# Mutating a nanobody against a RelE/ParE family toxin

The target is a type II toxin-antitoxin system RelE/ParE family toxin from Actinomycetota.

Target sequence: MTQELRVHSDARREFNDAIDYYERESPGLGLLFTDEVDAGFARIRKHPGAAPQVAKDVRKLVLAKFPYNLIYETREDSLRILAVAHQRKRPYYWRGRR

Starting nanobody, numbered sequentially along the chain: DVQLVESGGGSVQAGGSLRLSCAASGRTFRRSTMAWFRQAPGKEREFVVAIIWIFLEPSYADSVKGRFTISVDNAKDTVYLQMNSLKPEDTAVYYCAAIPVTKRGIEDYQYWGLGTQVTVSS

Every structure and every effect on binding below was predicted by computer, not measured.

## Candidate 1: R30Y

Introduced into the starting nanobody, R30Y was a predicted setback for binding. R30, in CDR1, had formed a salt bridge with the toxin's D38. Tyrosine still rested against D38, but it gave up the charge pairing and found no new partner in exchange, which may explain the result. The nanobody's V101 also lost contact with the toxin's I19. The starting design remained the parent.

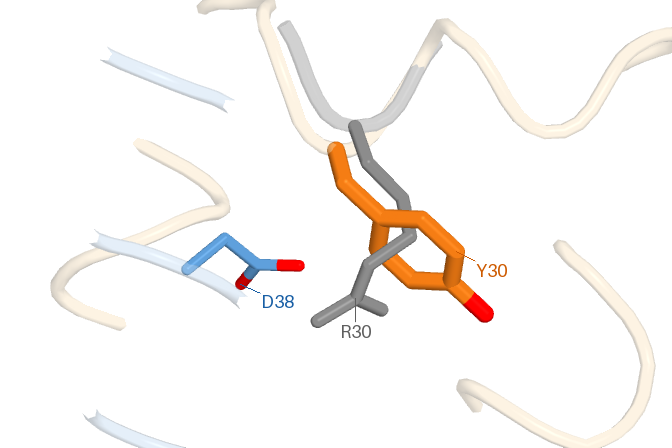
R30Y beside the toxin's D38, with the old side chain in gray, the new one in orange and target residues in blue. Dashes in these pictures mark polar contacts in a single prediction; the text goes by what most predictions agree on, which may be fewer bonds.

## Candidate 2: R31I and I54Y

For R31I with I54Y, the computed call was far worse, and the variant could not be placed reliably on the toxin. In the parent, R31 of CDR1 lay against the toxin's L31 and paired with D35, while I54 of CDR2 touched F15 and D38. Isoleucine cannot form a salt bridge, and tyrosine needs much more room than the isoleucine it replaced. Either mutation could have been responsible, and neither was kept.

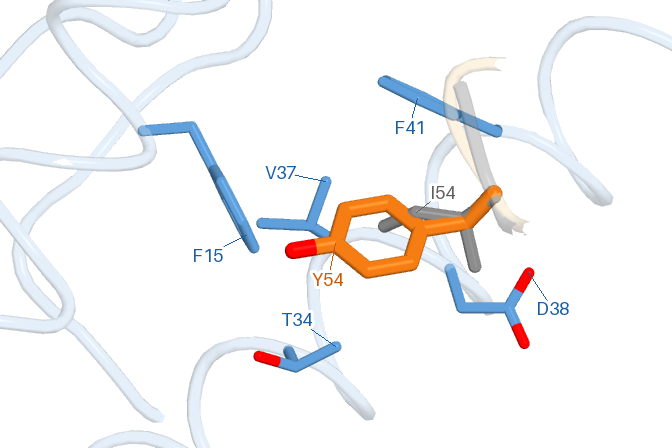
I54Y overlaid on the parent's pose, near the toxin's F15, T34, V37, D38 and F41.

## Candidate 3: F29L and I52S

Against the toxin, the variant carrying F29L and I52S performed better than the parent in the prediction. Neither position 29 in CDR1 nor position 52 in CDR2 touched the target consistently, before or after, and V101 lost its contact with the toxin's I19, so the contacts do not explain the gain. Smaller side chains may have let the loops settle differently. Both mutations passed into the new parent.

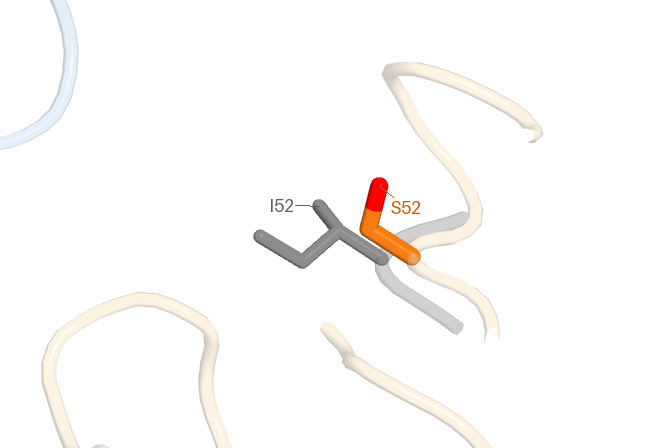
I52S, with no toxin residue near enough to be shown.

## Candidate 4: F55R and T102S

The predicted outcome of F55R with T102S was a large loss of binding, with no dependable model of the complex. The parent's F55, in CDR2, had nestled among the toxin's V7, R12, F15 and F41. Arginine would bring a positive charge into that mostly hydrophobic patch, next to another arginine.

In CDR3, T102 had fitted against the toxin's I19, E23, G30 and L31, and serine lacks its methyl group. The two effects could not be separated, and the pair was dropped.

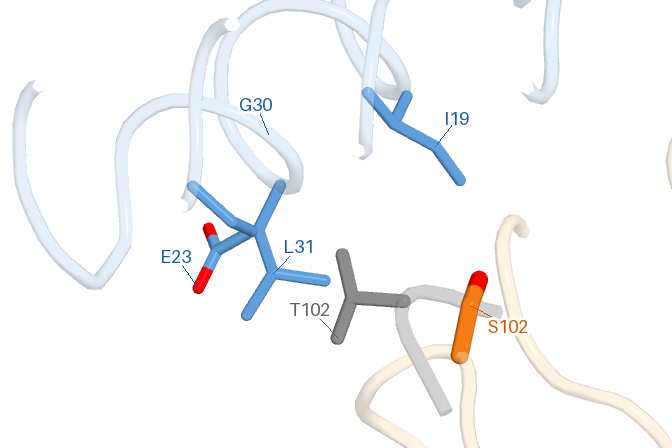
T102S overlaid on the parent's pose, with the toxin's I19, E23, G30 and L31.

## Candidate 5: L56V

With L56V, the nanobody was predicted to be a looser binder than the parent. L56, in CDR2, only grazed the toxin's R45, and valine did the same, so the contacts offer no explanation. Valine branches closer to the backbone and may have suited the loop less well. Leucine stayed.

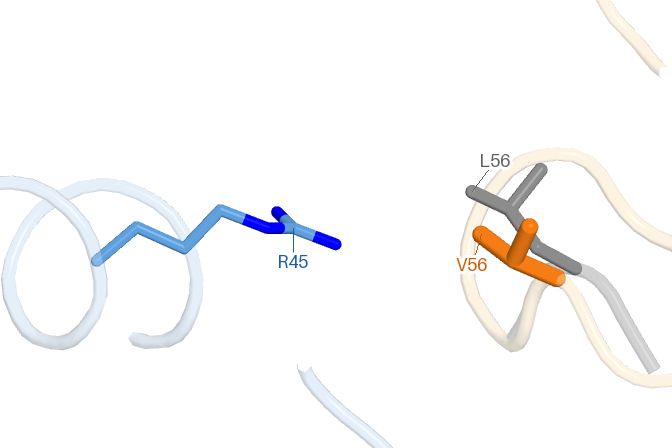
L56V and the toxin's R45.

## Candidate 6: V101Y and R104F

With V101Y and R104F in CDR3, the modelled interaction was severely undermined, and no trustworthy binding arrangement emerged. V101 had sat against the toxin's T34, while R104 had touched N16 and formed a salt bridge with D20. The pair put a large ring where a compact side chain had been and removed the charge that matched D20. Crowding, the missing charge or both could have mattered. The parent was unchanged.

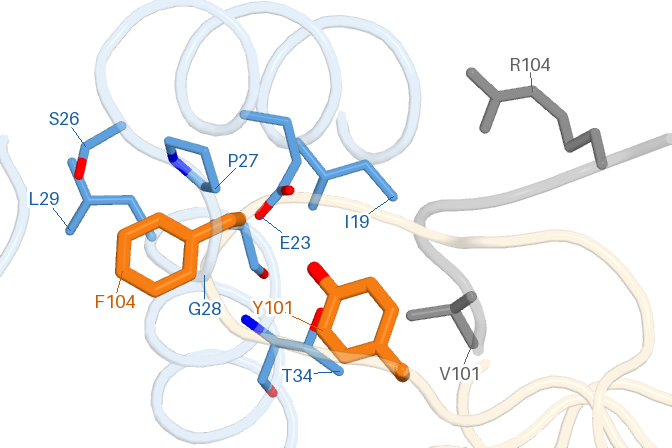
V101Y and R104F overlaid on the parent's pose, with toxin residues including I19, E23, G30 and T34.

## Candidate 7: I54F

On its own, I54F was a major setback for predicted binding, leaving the nanobody's placement uncertain. In this parent, I54 was surrounded by the toxin's F15, V37, D38 and F41. Phenylalanine is also hydrophobic, so the likely problem was shape: a broad, rigid ring may not fit where isoleucine does. The earlier tyrosine could have met the same obstacle. I54 was retained.

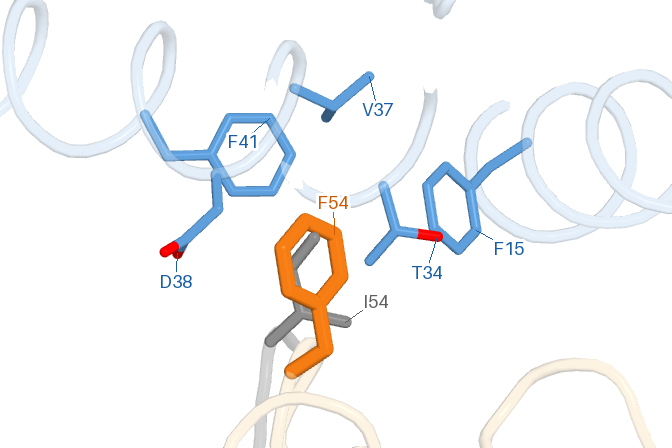
I54F among the toxin's F15, T34, V37, D38 and F41.

## Candidate 8: R30H

For R30H, the computed call was better. Arginine had leaned on the toxin's D38 and made a salt bridge with it. Histidine gave up that bridge but lay against T34, D35 and D38 and formed a hydrogen bond to D35.

A compact polar ring seemed to suit this stretch of acidic helix better than a long charged chain, and it found a hydrogen bond that tyrosine had not. H30 joined the parent.

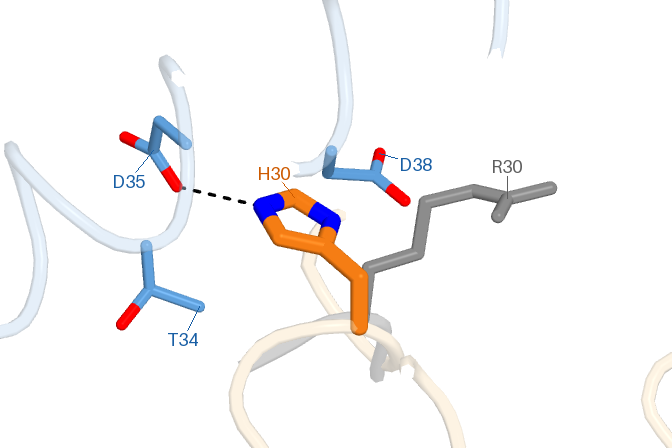
R30H beside the toxin's T34, D35 and D38.

## Candidate 9: R31L

The R31L variant performed far worse than the parent in the model, which found no convincing way to seat it on the toxin. R31 had done two jobs, laying its side chain against the toxin's L31 and pairing its charged tip with D35. Leucine could in principle supply the hydrophobic contact but not the salt bridge. Together with the earlier isoleucine variant, this suggested that the charge mattered here. R31 stayed.

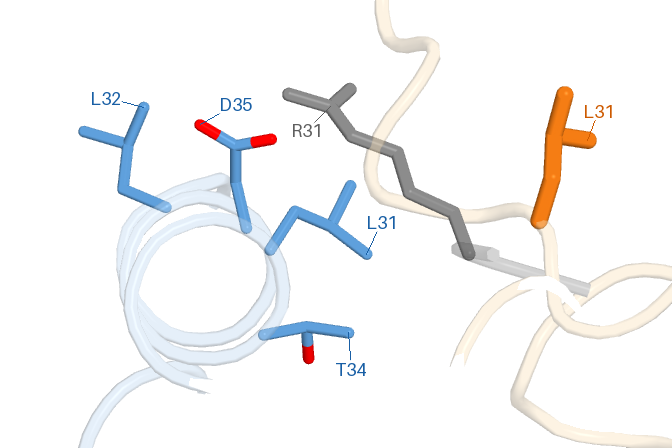
R31L overlaid on the parent's pose, near the toxin's L31, L32, T34 and D35.

## Candidate 10: H30R and F55M

The outcome of H30R with F55M was a predicted loss of binding. Arginine at position 30 recovered the salt bridge to the toxin's D38 but surrendered histidine's contacts with T34 and D35, including the hydrogen bond. Methionine at position 55 still touched R12, F15 and F41, though it no longer reached V7.

Since histidine had already beaten arginine, the reversion could have accounted for the drop, which left methionine's own effect unknown. Neither mutation was taken forward from this candidate.

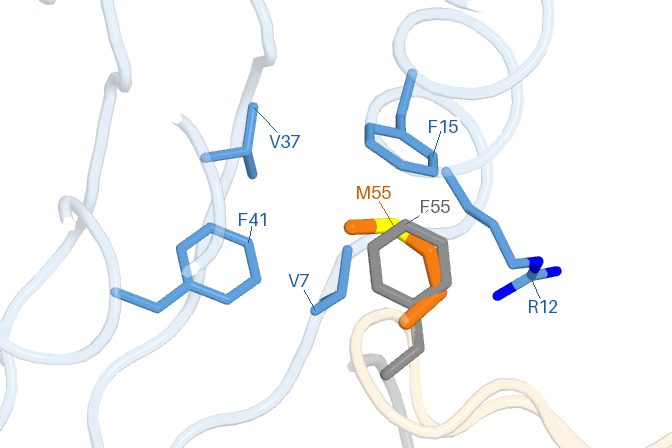
F55M with the toxin's V7, R12, F15, V37 and F41.

## Candidate 11: H30R and L56S

Carrying H30R and L56S, the nanobody was expected to bind more loosely than the parent. R30 again traded histidine's broader fit and its hydrogen bond to the toxin's D35 for a salt bridge with D38. Position 56 had no consistent target contact as either leucine or serine. The nanobody's R104 gained a hydrogen bond to the toxin's N16, evidently without making up the difference. Serine's share of the result was unclear, and the pair was discarded.

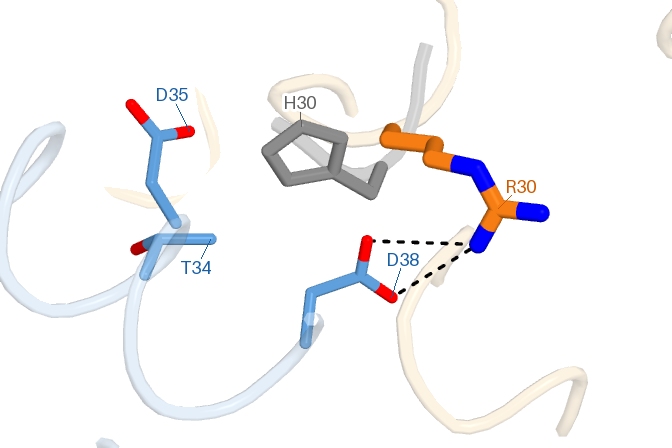
H30R next to the toxin's T34, D35 and D38.

## Candidate 12: L29F

Due to L29F, which restored the starting residue, the predicted interaction was weakened. Neither side chain kept in touch with the toxin, but the neighboring H30 lost its contacts with the toxin's T34 and D35, hydrogen bond included. This suggested that position 29 worked indirectly, with leucine letting CDR1 present the histidine to the helix. L29 was kept.

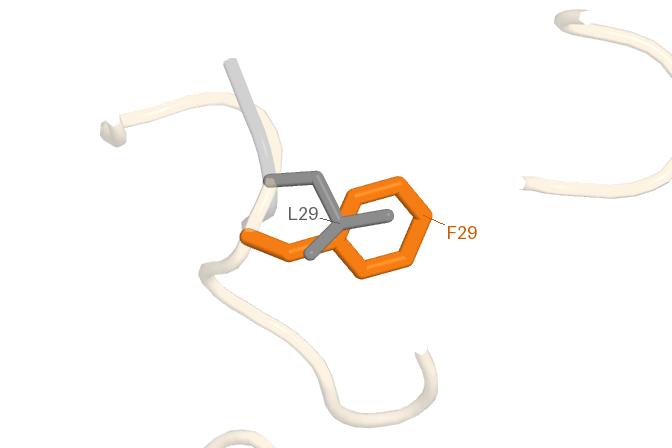
L29F, with no toxin residue close enough to appear.

## Candidate 13: F55D

Introduced into the parent, F55D was a severe setback for modelled binding, and no reliable complex was obtained. It replaced the ring that sat among the toxin's V7, R12, F15 and F41 with a short, negatively charged side chain. R12 might look like a partner for aspartate, but the rest of the patch is hydrophobic, and burying a charge there is costly. With the earlier arginine variant, this pointed to a site that disfavored either charge. The mutation was rejected.

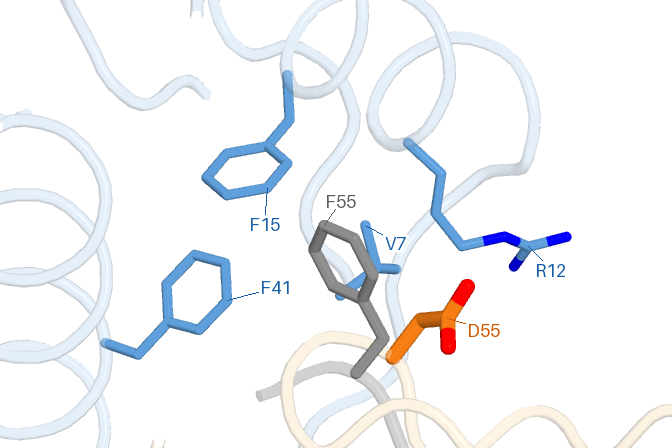
F55D overlaid on the parent's pose, with the toxin's V7, R12, F15 and F41.

## Candidate 14: F55M and I99R

For F55M with I99R, the computed call was better. Methionine lost phenylalanine's contact with the toxin's V7 but stayed against R12, F15 and F41, and it added a backbone hydrogen bond to R12. Position 99, in CDR3, made no lasting target contact as isoleucine or arginine.

The rest of CDR2 adjusted too. L56 gained a backbone hydrogen bond to the toxin's R12, I54 reached T34, and E57 exchanged its salt bridge with R12 for a hydrogen bond to N16. Meanwhile H30 stopped packing against the toxin's D35, though their hydrogen bond held, and V101 left T34.

Flexible methionine may have let CDR2 sit more snugly, but neither mutation was tried alone, so the credit belonged to the pair. Both entered the parent.

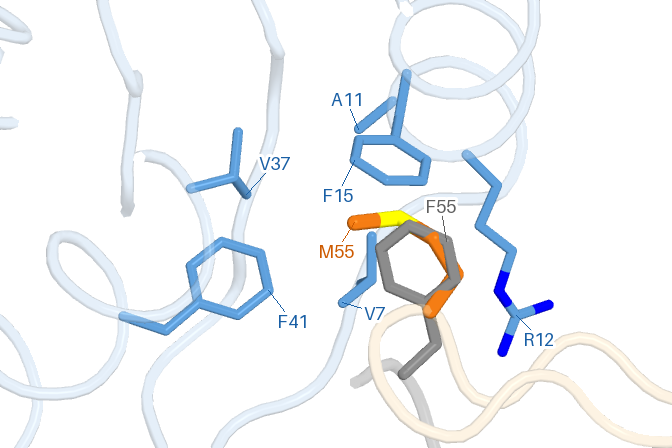
F55M amid the toxin's V7, A11, R12, F15, V37 and F41.

## Candidate 15: S52R

Against the toxin, the S52R variant was predicted to perform worse than the parent. Serine had stayed clear of the target, whereas arginine reached out and formed a hydrogen bond to the toxin's N16. M55 regained the toxin's V7 and V101 regained T34, while T102 lost I19.

The new contacts did not add up to a gain, perhaps because fitting such a long side chain disturbed its neighbors. S52 remained.

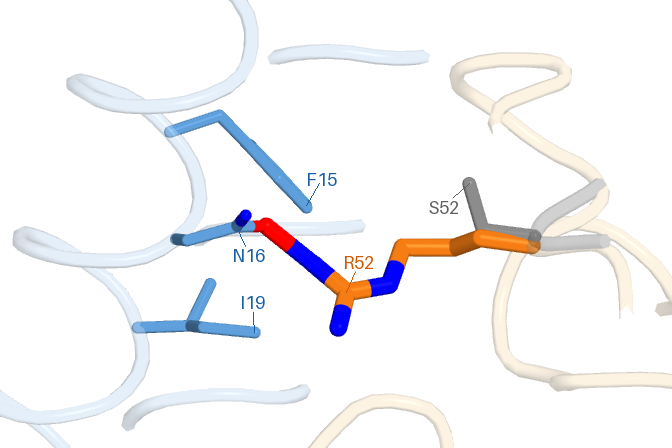
S52R near the toxin's F15, N16 and I19.

## Candidate 16: H30R

The outcome of H30R, this time alone, was a loss of predicted binding. Histidine had touched the toxin's T34 and D38 and hydrogen-bonded to D35. Arginine only rested on D38, without even its former salt bridge, although V101 recovered contact with T34. This supported the idea that histidine's fit along the helix mattered more than a full positive charge. H30 stayed.

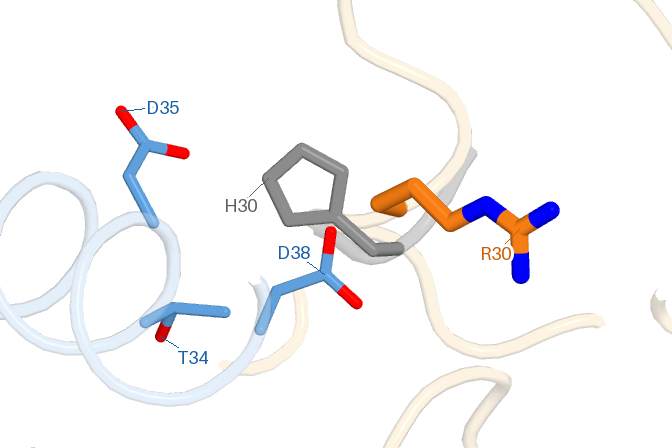
H30R against the toxin's T34, D35 and D38.

## Candidate 17: V101R

With V101R, the nanobody was modelled as a far looser binder than the parent, and its position on the toxin was unresolved. V101 had made a hydrophobic contact with the toxin's I19. Arginine is much longer and charged, and probably could not be accommodated there. Tyrosine at this position had also been part of a much poorer variant, consistent with limited room. Valine was kept.

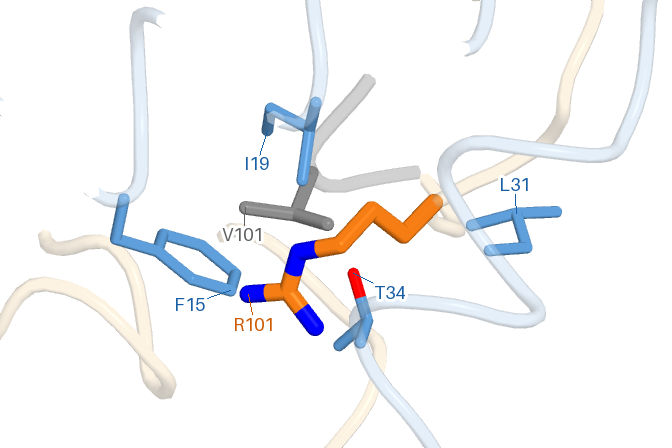
V101R overlaid on the parent's pose, with the toxin's F15, I19, L31 and T34.

## The final design

The best design overall was candidate 14, which differed from the start by F29L, R30H, I52S, F55M and I99R. Its predicted binding was far better than the starting nanobody's, and its interface was modelled with confidence.

Final sequence: DVQLVESGGGSVQAGGSLRLSCAASGRTLHRSTMAWFRQAPGKEREFVVAISWIMLEPSYADSVKGRFTISVDNAKDTVYLQMNSLKPEDTAVYYCAARPVTKRGIEDYQYWGLGTQVTVSS

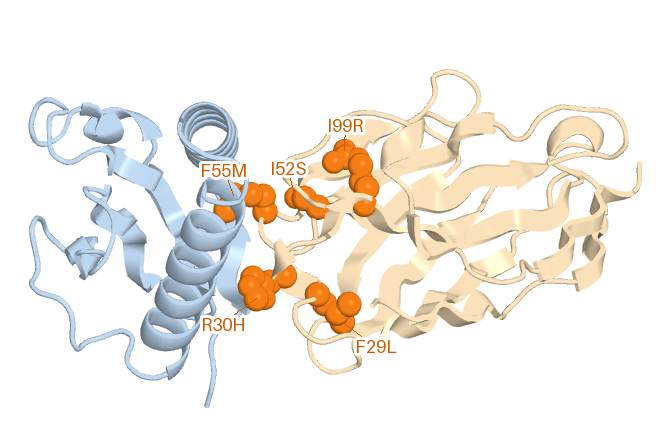
The final complex, with the toxin in pale blue, the nanobody in pale orange and the side chains that differ from the start as orange spheres.

## What this toxin wants from a binder

The predictions favor hydrophobic side chains of the right shape against the toxin's F15 and F41. In CDR2, that means isoleucine at position 54 and a sizable nonpolar residue at 55, either phenylalanine or, alongside R99, methionine. Backbone hydrogen bonds from M55 and L56 to the toxin's R12 border this patch, as does E57's hydrogen bond to N16.

Along the acidic helix bearing the toxin's D35 and D38, they favor histidine at CDR1 position 30 and arginine at 31, both engaging D35. In CDR3, they favor a compact valine at 101 against the toxin's I19. T102 against I19, E23, G30 and L31, and R104 paired with D20, also look worth keeping, though neither was changed alone. Beside the interface, they prefer leucine to phenylalanine at 29, serine to arginine at 52 and leucine to valine at 56.

The changes to avoid, according to the predictions, are an aromatic ring at 54, a charge at 55, a long or bulky residue at 101, tyrosine or arginine at 30, and a hydrophobic replacement for R31.